The target is the epsilon chain of ATP synthase from a Lachnospiraceae bacterium, a subunit of the enzyme's rotating central stalk; the sequence shown may be only one domain of it.

Target sequence: MEALMQLQIITPDHLMCDESVKMVEMRTAEGEIGVLPGHIPVTVMMAPGVTHITKADGSIRHIAIHDGFVEIQPDKVSIMAEIAEWPEEVDLDRAKAALSRARERITNPGPDTDIARARRAWARAAARIELLTREW

The starting design is a helical minibinder of 92 residues.

Starting design: SFIERLYELYEELLELLREAAEEEDPERRRELIEEILKRYVRIMLAVFRRHGFTPELFEQVQKFADAVQQYGSSSIKRVEEAFEAIIAVIRQ

This is the structural model for those sequences.
Amino acid sequence: MEALMQLQIITPDHLMCDESVKMVEMRTAEGEIGVLPGHIPVTVMMAPGVTHITKADGSIRHIAIHDGFVEIQPDKVSIMAEIAEWPEEVDLDRAKAALSRARERITNPGPDTDIARARRAWARAAARIELLTREW
Amino acid sequence: SFIERLYELYEELLELLREAAEEEDPERRRELIEEILKRYVRIMLAVFRRHGFTPELFEQVQKFADAVQQYGSSSIKRVEEAFEAIIAVIRQ
Repeated sequence: MEALMQLQIITPDHLMCDESVKMVEMRTAEGEIGVLPGHIPVTVMMAPGVTHITKADGSIRHIAIHDGFVEIQPDKVSIMAEIAEWPEEVDLDRAKAALSRARERITNPGPDTDIARARRAWARAAARIELLTREW
Repeated sequence: SFIERLYELYEELLELLREAAEEEDPERRRELIEEILKRYVRIMLAVFRRHGFTPELFEQVQKFADAVQQYGSSSIKRVEEAFEAIIAVIRQ
């Protein structure tokens, strides 16, 4: 018998997901974390990245999460994000253009370039591209 | 101001919480809870974007989230106390 936990993914505009799952793998500010039912309570900041959701039937879904945090409880995981995007919501060409612009700012900064902002923009674009192009 | 905007969002959240606490129709209550979730996420992200992710702020936001997610009339006082604690941290 495999244990399940409830996963909610919430943005200011949408409840993206509210379902029972076996596991969630996500990128946090402290590294990648895999969460199974029974995980001790913790709240951490998320980094831009692809979150992997193992559904009750064993299939895996993927969602890009940007700028958010996660509250982990033994029977529930709540992801609260500014932006969460399923694959069908992402425009690959726009993501590639955004990546190129961010890379240029990082590689050839001007005197007033905010490098930290450029790196965050790069990470968001990279997550969108990975969501659409990586073979899972 | 930023704090005035936070209070506006917070008052909307409180109204939904009071309505959900008294709603007897399970489907309507579920709809109210979804609106509550979206509103409190908006508040928390606005706070973090403006003031960063510090341990002191995380602690108060976690208390706020826990109080909000009780969805009952008995928790509304705790929601108010937690929100004011967030405001106190921000005003430092």

In the modelled complex, the second helix of the binder lies across a face of the target built mainly from β-strands, and the third helix covers one side of it. Along helix 2, the binder's Glu34 and Leu37 rest against the target's Leu15 and Ile10, while Lys38 and Arg42 reach the loop at Pro12 and Asp13. Arg42 forms a salt bridge with Asp13 and a hydrogen bond to the backbone of Pro12. Val41 sits among Ile10, Thr11, Pro12 and Met80. Further along, Met44, Leu45 and Phe48 cover Phe69, and Arg49 forms a salt bridge with Glu82. Phe53, in the loop after helix 2, touches Met45 and Phe69. From helix 3, Phe58 meets Thr43, Gln69 hydrogen-bonds to Lys76, and Asp66 lies uncomfortably close to the like-charged Glu71.

Every structure described here, and every gain, loss or tie, is a computed estimate and not a laboratory measurement. Each candidate is compared with the template, the best design so far.

### Candidate 1: Tyr10Gly

This substitution falls in helix 1 of the binder, where Tyr10 has no steady contact with the target. It removes a large aromatic side chain and leaves only a hydrogen.

The change is predicted to be tolerated, with the candidate level with the starting design, which remains the template. Gly10 makes no steady contact either. The likely reason is simply that this side chain lies away from the interface.

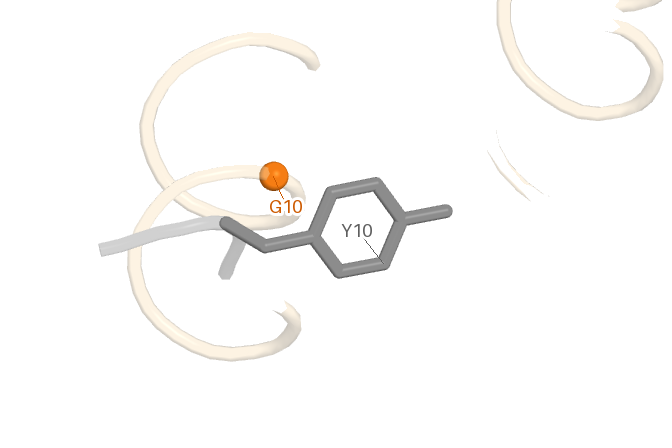
Tyr10Gly in the binder, with the old side chain in gray and the new one in orange; target residues are blue in these views, but none is close enough to be drawn here. Only one of the repeated predictions is pictured each time, with dashes for its possible hydrogen bonds; only those that persist from model to model count as bonds in the text.

### Candidate 2: Leu37Glu/Leu45Trp/Phe48Trp

All three substitutions are in helix 2. In the template, Leu37 rests against the target's Ile10, Leu45 touches Pro12, Phe69, Ala81 and Glu82, and Phe48 lies on Phe69. The candidate puts a negative charge at the first position and a larger aromatic ring at each of the other two.

The candidate scores far below the template, which is kept. The prediction no longer settles on a clear placement of the binder, so no new contacts can be read. A charged Glu37 facing Ile10 probably suits this greasy patch poorly, but the three changes came together and their shares cannot be separated.

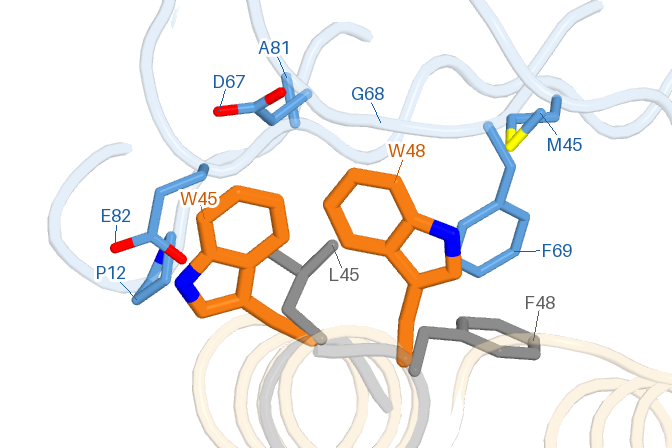
Leu45Trp and Phe48Trp, with the variant laid onto the earlier design's pose, near the target's Pro12, Met45, Asp67, Gly68, Phe69, Ala81 and Glu82.

### Candidate 3: Phe58Gly

Phe58 sits near the start of helix 3 and lies against the target's Thr43. Glycine takes away the whole ring.

A large predicted gain follows, and the candidate becomes the new template. Gly58 has no steady contact with the target, and Arg42 loses its hydrogen bond to the backbone of Pro12. The listed contacts therefore do not explain the improvement; one tentative inference is that the bulky, nonpolar ring was a poor neighbour for the small, polar Thr43.

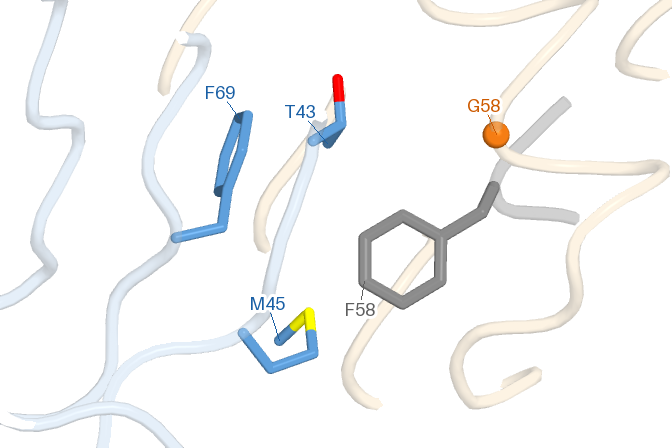
Phe58Gly at the start of helix 3, near the target's Thr43, Met45 and Phe69.

### Candidate 4: Glu34Phe

With Gly58 carried forward, the next substitution is in the first half of helix 2. Glu34 rests against the target's Leu15, and phenylalanine offers a nonpolar ring in place of its charge.

The candidate is predicted to bind more weakly than the template, which stays in place. Phe34 does reach more of the target, touching His14 as well as Leu15. Meanwhile, the neighbouring Lys38 loses its contact with His14 and its hydrogen bond to the backbone of Asp13. The larger ring may crowd Lys38 out, so that one contact is won at the expense of others.

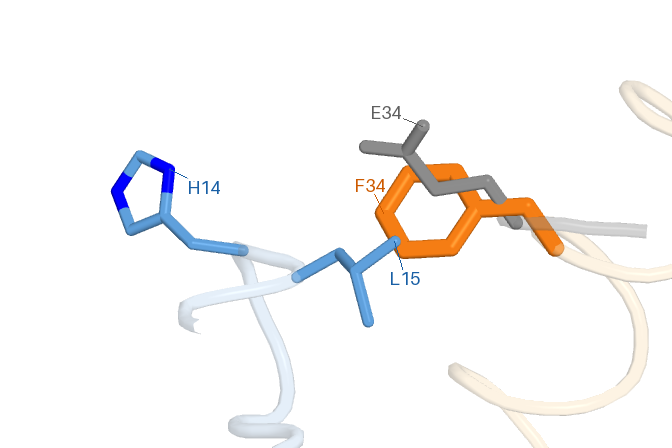
Glu34Phe in helix 2, beside the target's His14 and Leu15.

### Candidate 5: Glu34Pro/Arg42Gln/Leu45Phe

This candidate changes three helix 2 positions. In the template, Glu34 touches Leu15, Arg42 lies against Pro12, and Leu45 contacts Pro12, Phe69, Ala81 and Glu82.

Together the substitutions are predicted to be severely damaging, and the template is unchanged. Pro34 and Gln42 make no steady contact with the target. Phe45 touches Gly68, Met80, Ala81 and Glu82 but leaves Pro12 and Phe69. Lys38 again loses its hold on His14 and the Asp13 backbone, and Val41 loses Thr11. Proline generally disrupts a helix, which may account for part of the loss, though the set does not show how much.

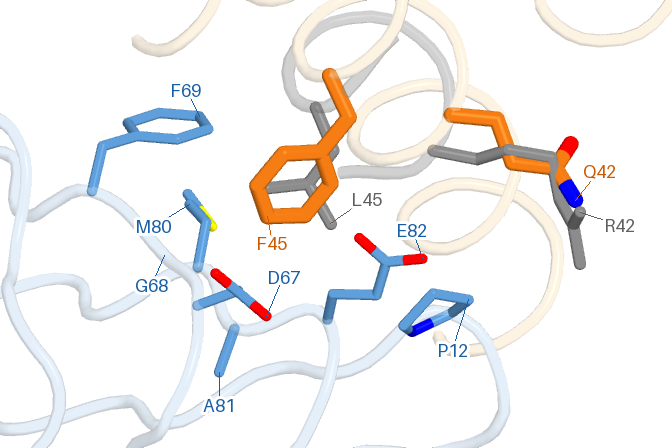
Arg42Gln and Leu45Phe in helix 2, near the target's Pro12, Asp67, Gly68, Phe69, Met80, Ala81 and Glu82.

### Candidate 6: Tyr40Glu

Tyr40 is in the middle of helix 2. In the template it hydrogen-bonds to the target's Glu71 and lies against both Glu71 and Met80. The substitution replaces this polar aromatic residue with an acid.

The modelled interface deteriorates, and the template stands. Glu40 keeps no steady contact of its own. Gln62 picks up a hydrogen bond to Glu71 and Met44 reaches Met80, but Phe48 lets go of Met45. The probable reason is charge: a second acid is unwelcome beside Glu71, where tyrosine can offer both a ring and a hydrogen bond.

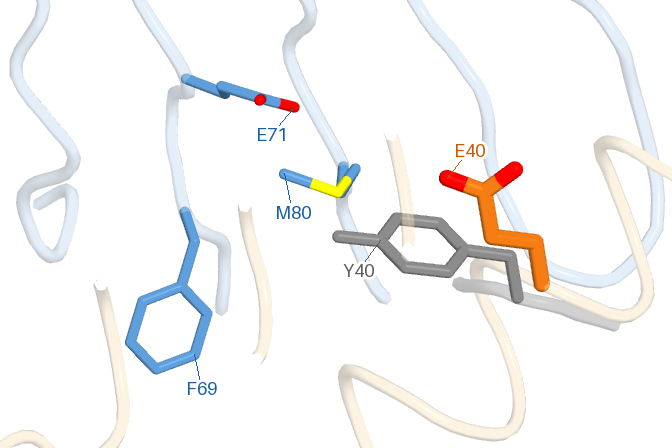
Tyr40Glu in helix 2, near the target's Phe69, Glu71 and Met80.

### Candidate 7: Arg49Lys

Arg49, near the end of helix 2, forms a salt bridge with the target's Glu82. Lysine keeps the positive charge on a differently shaped side chain.

The candidate scores level with the template, which is retained. Lys49 has no steady contact with the target, so the salt bridge is gone at no visible cost. By inference, this bridge contributes little to the prediction, or the remaining positive charge near Glu82 is enough.

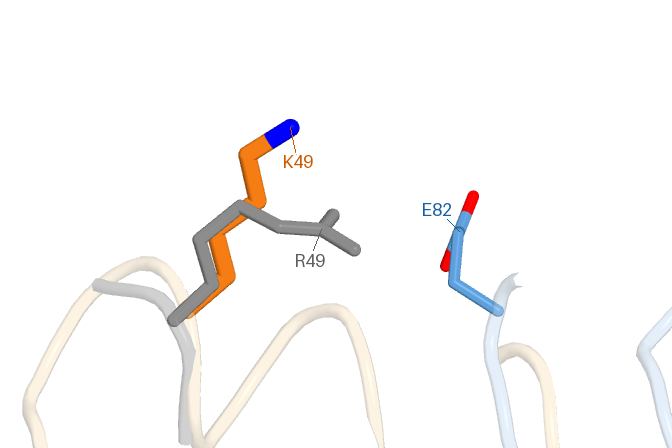
Arg49Lys near the end of helix 2, beside the target's Glu82.

### Candidate 8: Glu34Val/Val41Phe/Phe48Trp

Three helix 2 positions change at once. Glu34 touches Leu15; Val41 sits among Ile10, Thr11, Pro12 and Met80; Phe48 lies against Met45 and Phe69. Two of the replacements are larger aromatics, and the third swaps a charge for a small nonpolar group.

The result is a large predicted loss, and the template does not change. As with the second candidate, no clear placement emerges, so the new contacts are unknown. Added bulk at 41 and 48 may be more than the closely covered surface can take, but no single substitution can be blamed.

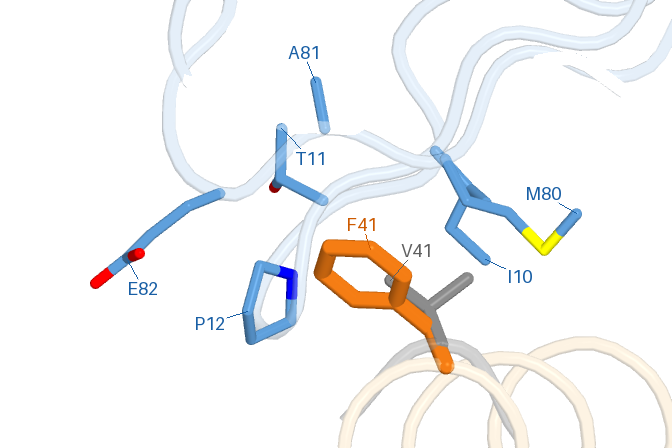
Val41Phe in helix 2, near the target's Ile10, Thr11, Pro12, Met80, Ala81 and Glu82.

### Candidate 9: Ala65Ser

Ala65 lies in helix 3 and only grazes the target's Glu71. Serine is nearly as small but carries a hydroxyl group.

This substitution is predicted to be advantageous, and the candidate becomes the template. Ser65 now hydrogen-bonds to Glu71. The natural inference is that a small polar group gives this acid a partner without demanding extra room.

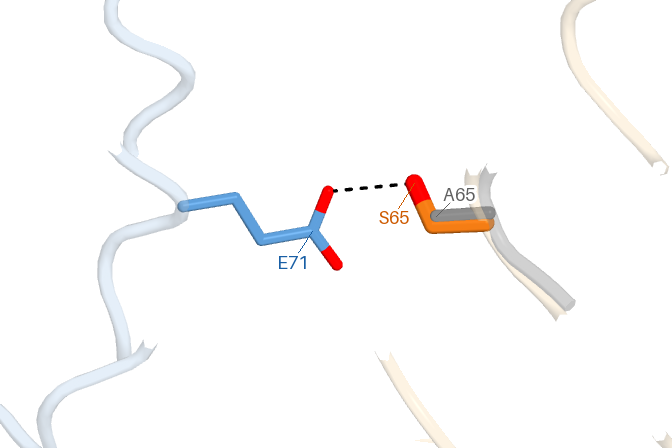
Ala65Ser in helix 3, beside the target's Glu71.

### Candidate 10: Val41Ala

With Gly58 and Ser65 both in the template, attention returns to Val41 and its contacts with Ile10, Thr11, Pro12 and Met80. Alanine trims the side chain.

The outcome is a predicted tie, so the template is retained. Ala41 still touches Ile10 and Met80 but no longer Thr11 or Pro12, and Lys38 loses its hydrogen bond to the Asp13 backbone. Leu45 gains contact with Met80, which may help to offset those losses.

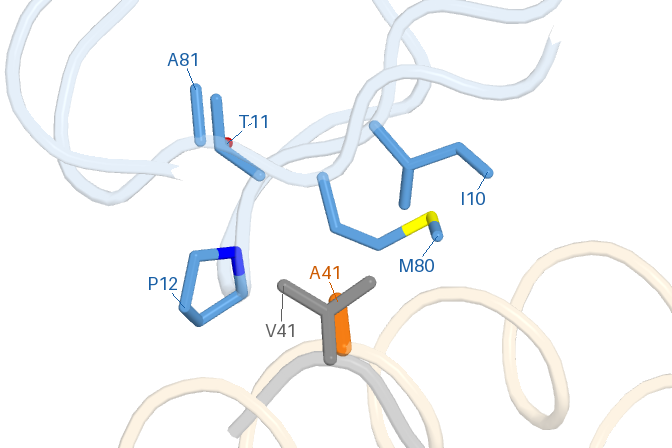
Val41Ala in helix 2, near the target's Ile10, Thr11, Pro12, Met80 and Ala81.

### Candidate 11: Lys38Ala/Tyr40Val/Arg49Asp

Lys38 contacts Pro12, Asp13 and His14 and hydrogen-bonds to the backbone of Asp13. Tyr40 holds Glu71 and Met80, and Arg49 pairs with Glu82. The candidate removes the first side chain's reach, the second's polarity and ring, and reverses the charge of the third.

It scores far below the template, which is kept. Ala38 touches only Pro12, Val40 just grazes Met80, and Asp49 has no steady contact. Leu45 also loses Ala81, and Asp66 ends up close to the like-charged Glu71. The likely reason is the loss of polar and charged partners for an acidic stretch of the target, although the share of each substitution stays unknown.

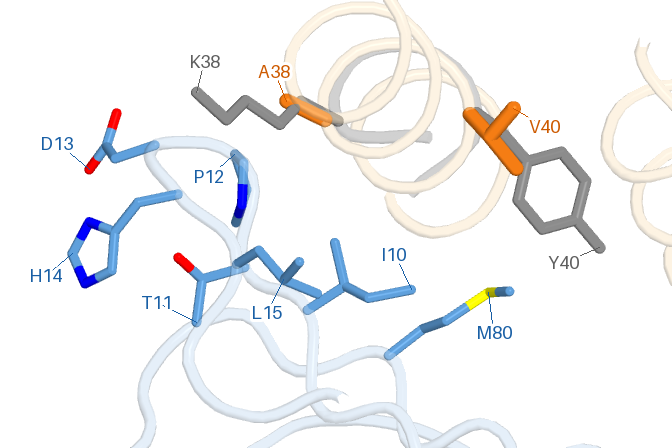
Lys38Ala and Tyr40Val in helix 2, near the target's Ile10, Thr11, Pro12, Asp13, His14, Leu15 and Met80.

### Candidate 12: Lys38Arg

Here Lys38 changes alone, from the same set of contacts with Pro12, Asp13 and His14. Arginine preserves the positive charge and the length.

The substitution is predicted to be tolerated, neither helping nor hurting, and the template remains. Arg38 still covers all three target residues but gives up the hydrogen bond to the Asp13 backbone. A long, positively charged side chain beside Asp13 seems to be sufficient here.

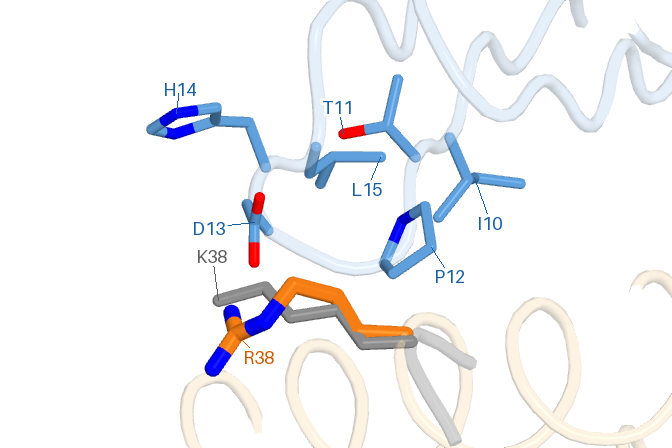
Lys38Arg in helix 2, near the target's Ile10, Thr11, Pro12, Asp13, His14 and Leu15.

### Candidate 13: Ser65Val

Ser65 hydrogen-bonds to the target's Glu71. Valine is of modest size but entirely nonpolar.

The predicted loss is large, and the template keeps its serine. Val65 lies against Glu71 without a hydrogen bond, and Tyr40 loses its own hydrogen bond to the same residue. Met44 leaves Phe69, Phe48 leaves Met45, and Asp66 again crowds Glu71. A nonpolar group facing an acid is the probable source of trouble.

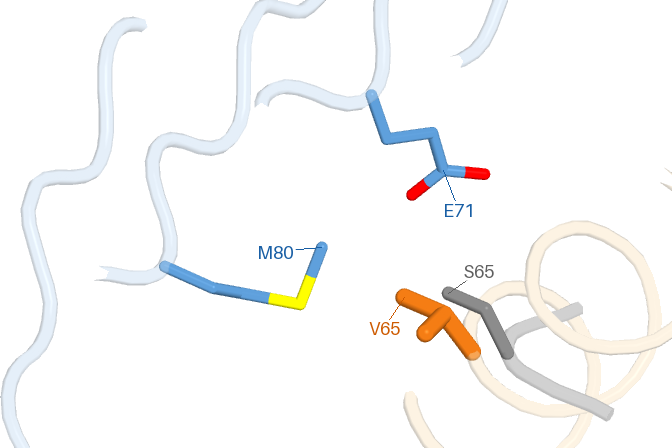
Ser65Val in helix 3, near the target's Glu71 and Met80.

### Candidate 14: Leu45Phe/Arg49Tyr/Phe53Trp

Leu45 touches Pro12, Phe69, Ala81 and Glu82; Arg49 forms its salt bridge with Glu82; Phe53 now lies against Thr43 and Met45. All three positions receive a new aromatic side chain.

The candidate is predicted to bind far more weakly, leaving the template as it was. Yet Phe45 touches more target residues than leucine did, Tyr49 hydrogen-bonds to Glu82, and Trp53 keeps both earlier contacts. Only Phe48's contact with Met45 is lost. The contacts do not explain so large a drop; strain from the added bulk is possible but not shown.

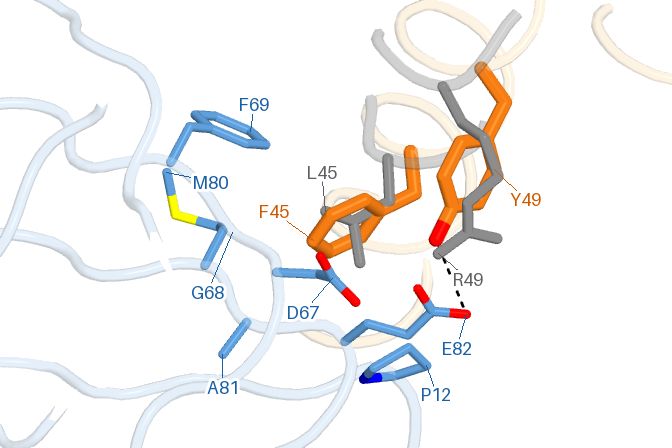
Leu45Phe and Arg49Tyr in helix 2, near the target's Pro12, Asp67, Gly68, Phe69, Met80, Ala81 and Glu82.

### Candidate 15: Val41Thr/Gln62Met/Gln69Arg

One substitution is in helix 2 and two are in helix 3. Val41 touches Ile10, Thr11, Pro12 and Met80, Gln62 only grazes Thr43, and Gln69 hydrogen-bonds to Lys76.

The modelled interface improves, and all three substitutions enter the template. Thr41 keeps every contact valine had. Met62 now lies against Glu71 and Gln73, while Arg69 trades its bond to Lys76 for one to Gln8, though it sits close to Lys76 and its like charge. The wider reach of Met62 may contribute, but the gain belongs to the trio, since none of the three was tested alone.

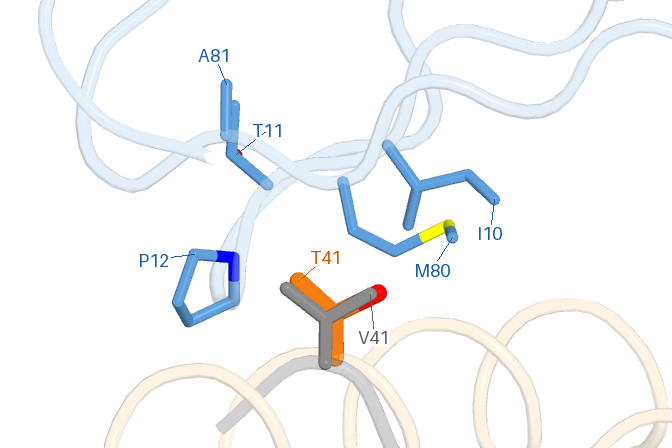
Val41Thr in helix 2, near the target's Ile10, Thr11, Pro12, Met80 and Ala81.

### Candidate 16: Ser65Gln

The last substitution returns to Ser65 and its hydrogen bond to Glu71. Glutamine is also polar, but longer.

It scores below the template. Gln65 keeps the hydrogen bond and lies against Glu71 as well, but Tyr40 loses its contact with Glu71 and Met62 loses Gln73. The extra length probably displaces these neighbours.

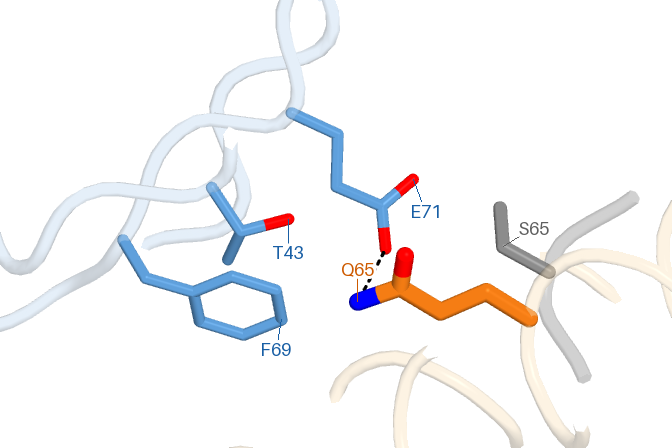
Ser65Gln in helix 3, near the target's Thr43, Phe69 and Glu71.

### The final design

The best design is therefore the fifteenth candidate. It differs from the start by Val41Thr, Phe58Gly, Gln62Met, Ala65Ser and Gln69Arg, and is predicted to bind far more tightly than the starting design. In its model, Arg42 holds both Asp13 and the Pro12 backbone, and Asp66 hydrogen-bonds to Gln73.

Final design: SFIERLYELYEELLELLREAAEEEDPERRRELIEEILKRYTRIMLAVFRRHGFTPELGEQVMKFSDAVRQYGSSSIKRVEEAFEAIIAVIRQ

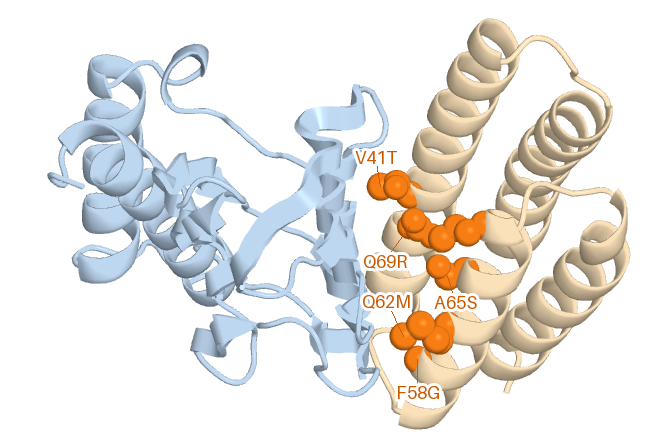
The whole final complex, with the target in pale blue, the binder in pale orange and the side chains that differ from the start as orange spheres.

### What this target wants from a binder

The predictions favor a helix whose middle is nonpolar and closely fitted. Leu37, Met44, Leu45 and Phe48 cover Ile10, Phe69 and their neighbours, with Phe53 following in the loop. Every candidate that changed 37, 45, 48 or 53 fared far worse, but always in combination, so keeping these residues is a cautious lesson rather than a proven one. Position 41 accepts alanine, and threonine was part of a successful trio; phenylalanine appeared only in a failed one.

Around this core, charge matters. Near Asp13, a long positive side chain at 38 is favored, and lysine and arginine serve equally well. At 49, lysine replaces arginine without penalty, so the salt bridge to Glu82 looks dispensable. Glu71 favors polar partners that are not acids: tyrosine at 40 and, above all, a small hydroxyl at 65, where alanine, valine and glutamine all score lower than serine.

The predictions also advise against filling every gap. Glycine at 58 is far better than phenylalanine, and phenylalanine at 34 costs more than it gains. New contacts alone are a poor guide: what pays, in these models, is a side chain that suits its target neighbour and leaves the surrounding contacts in place.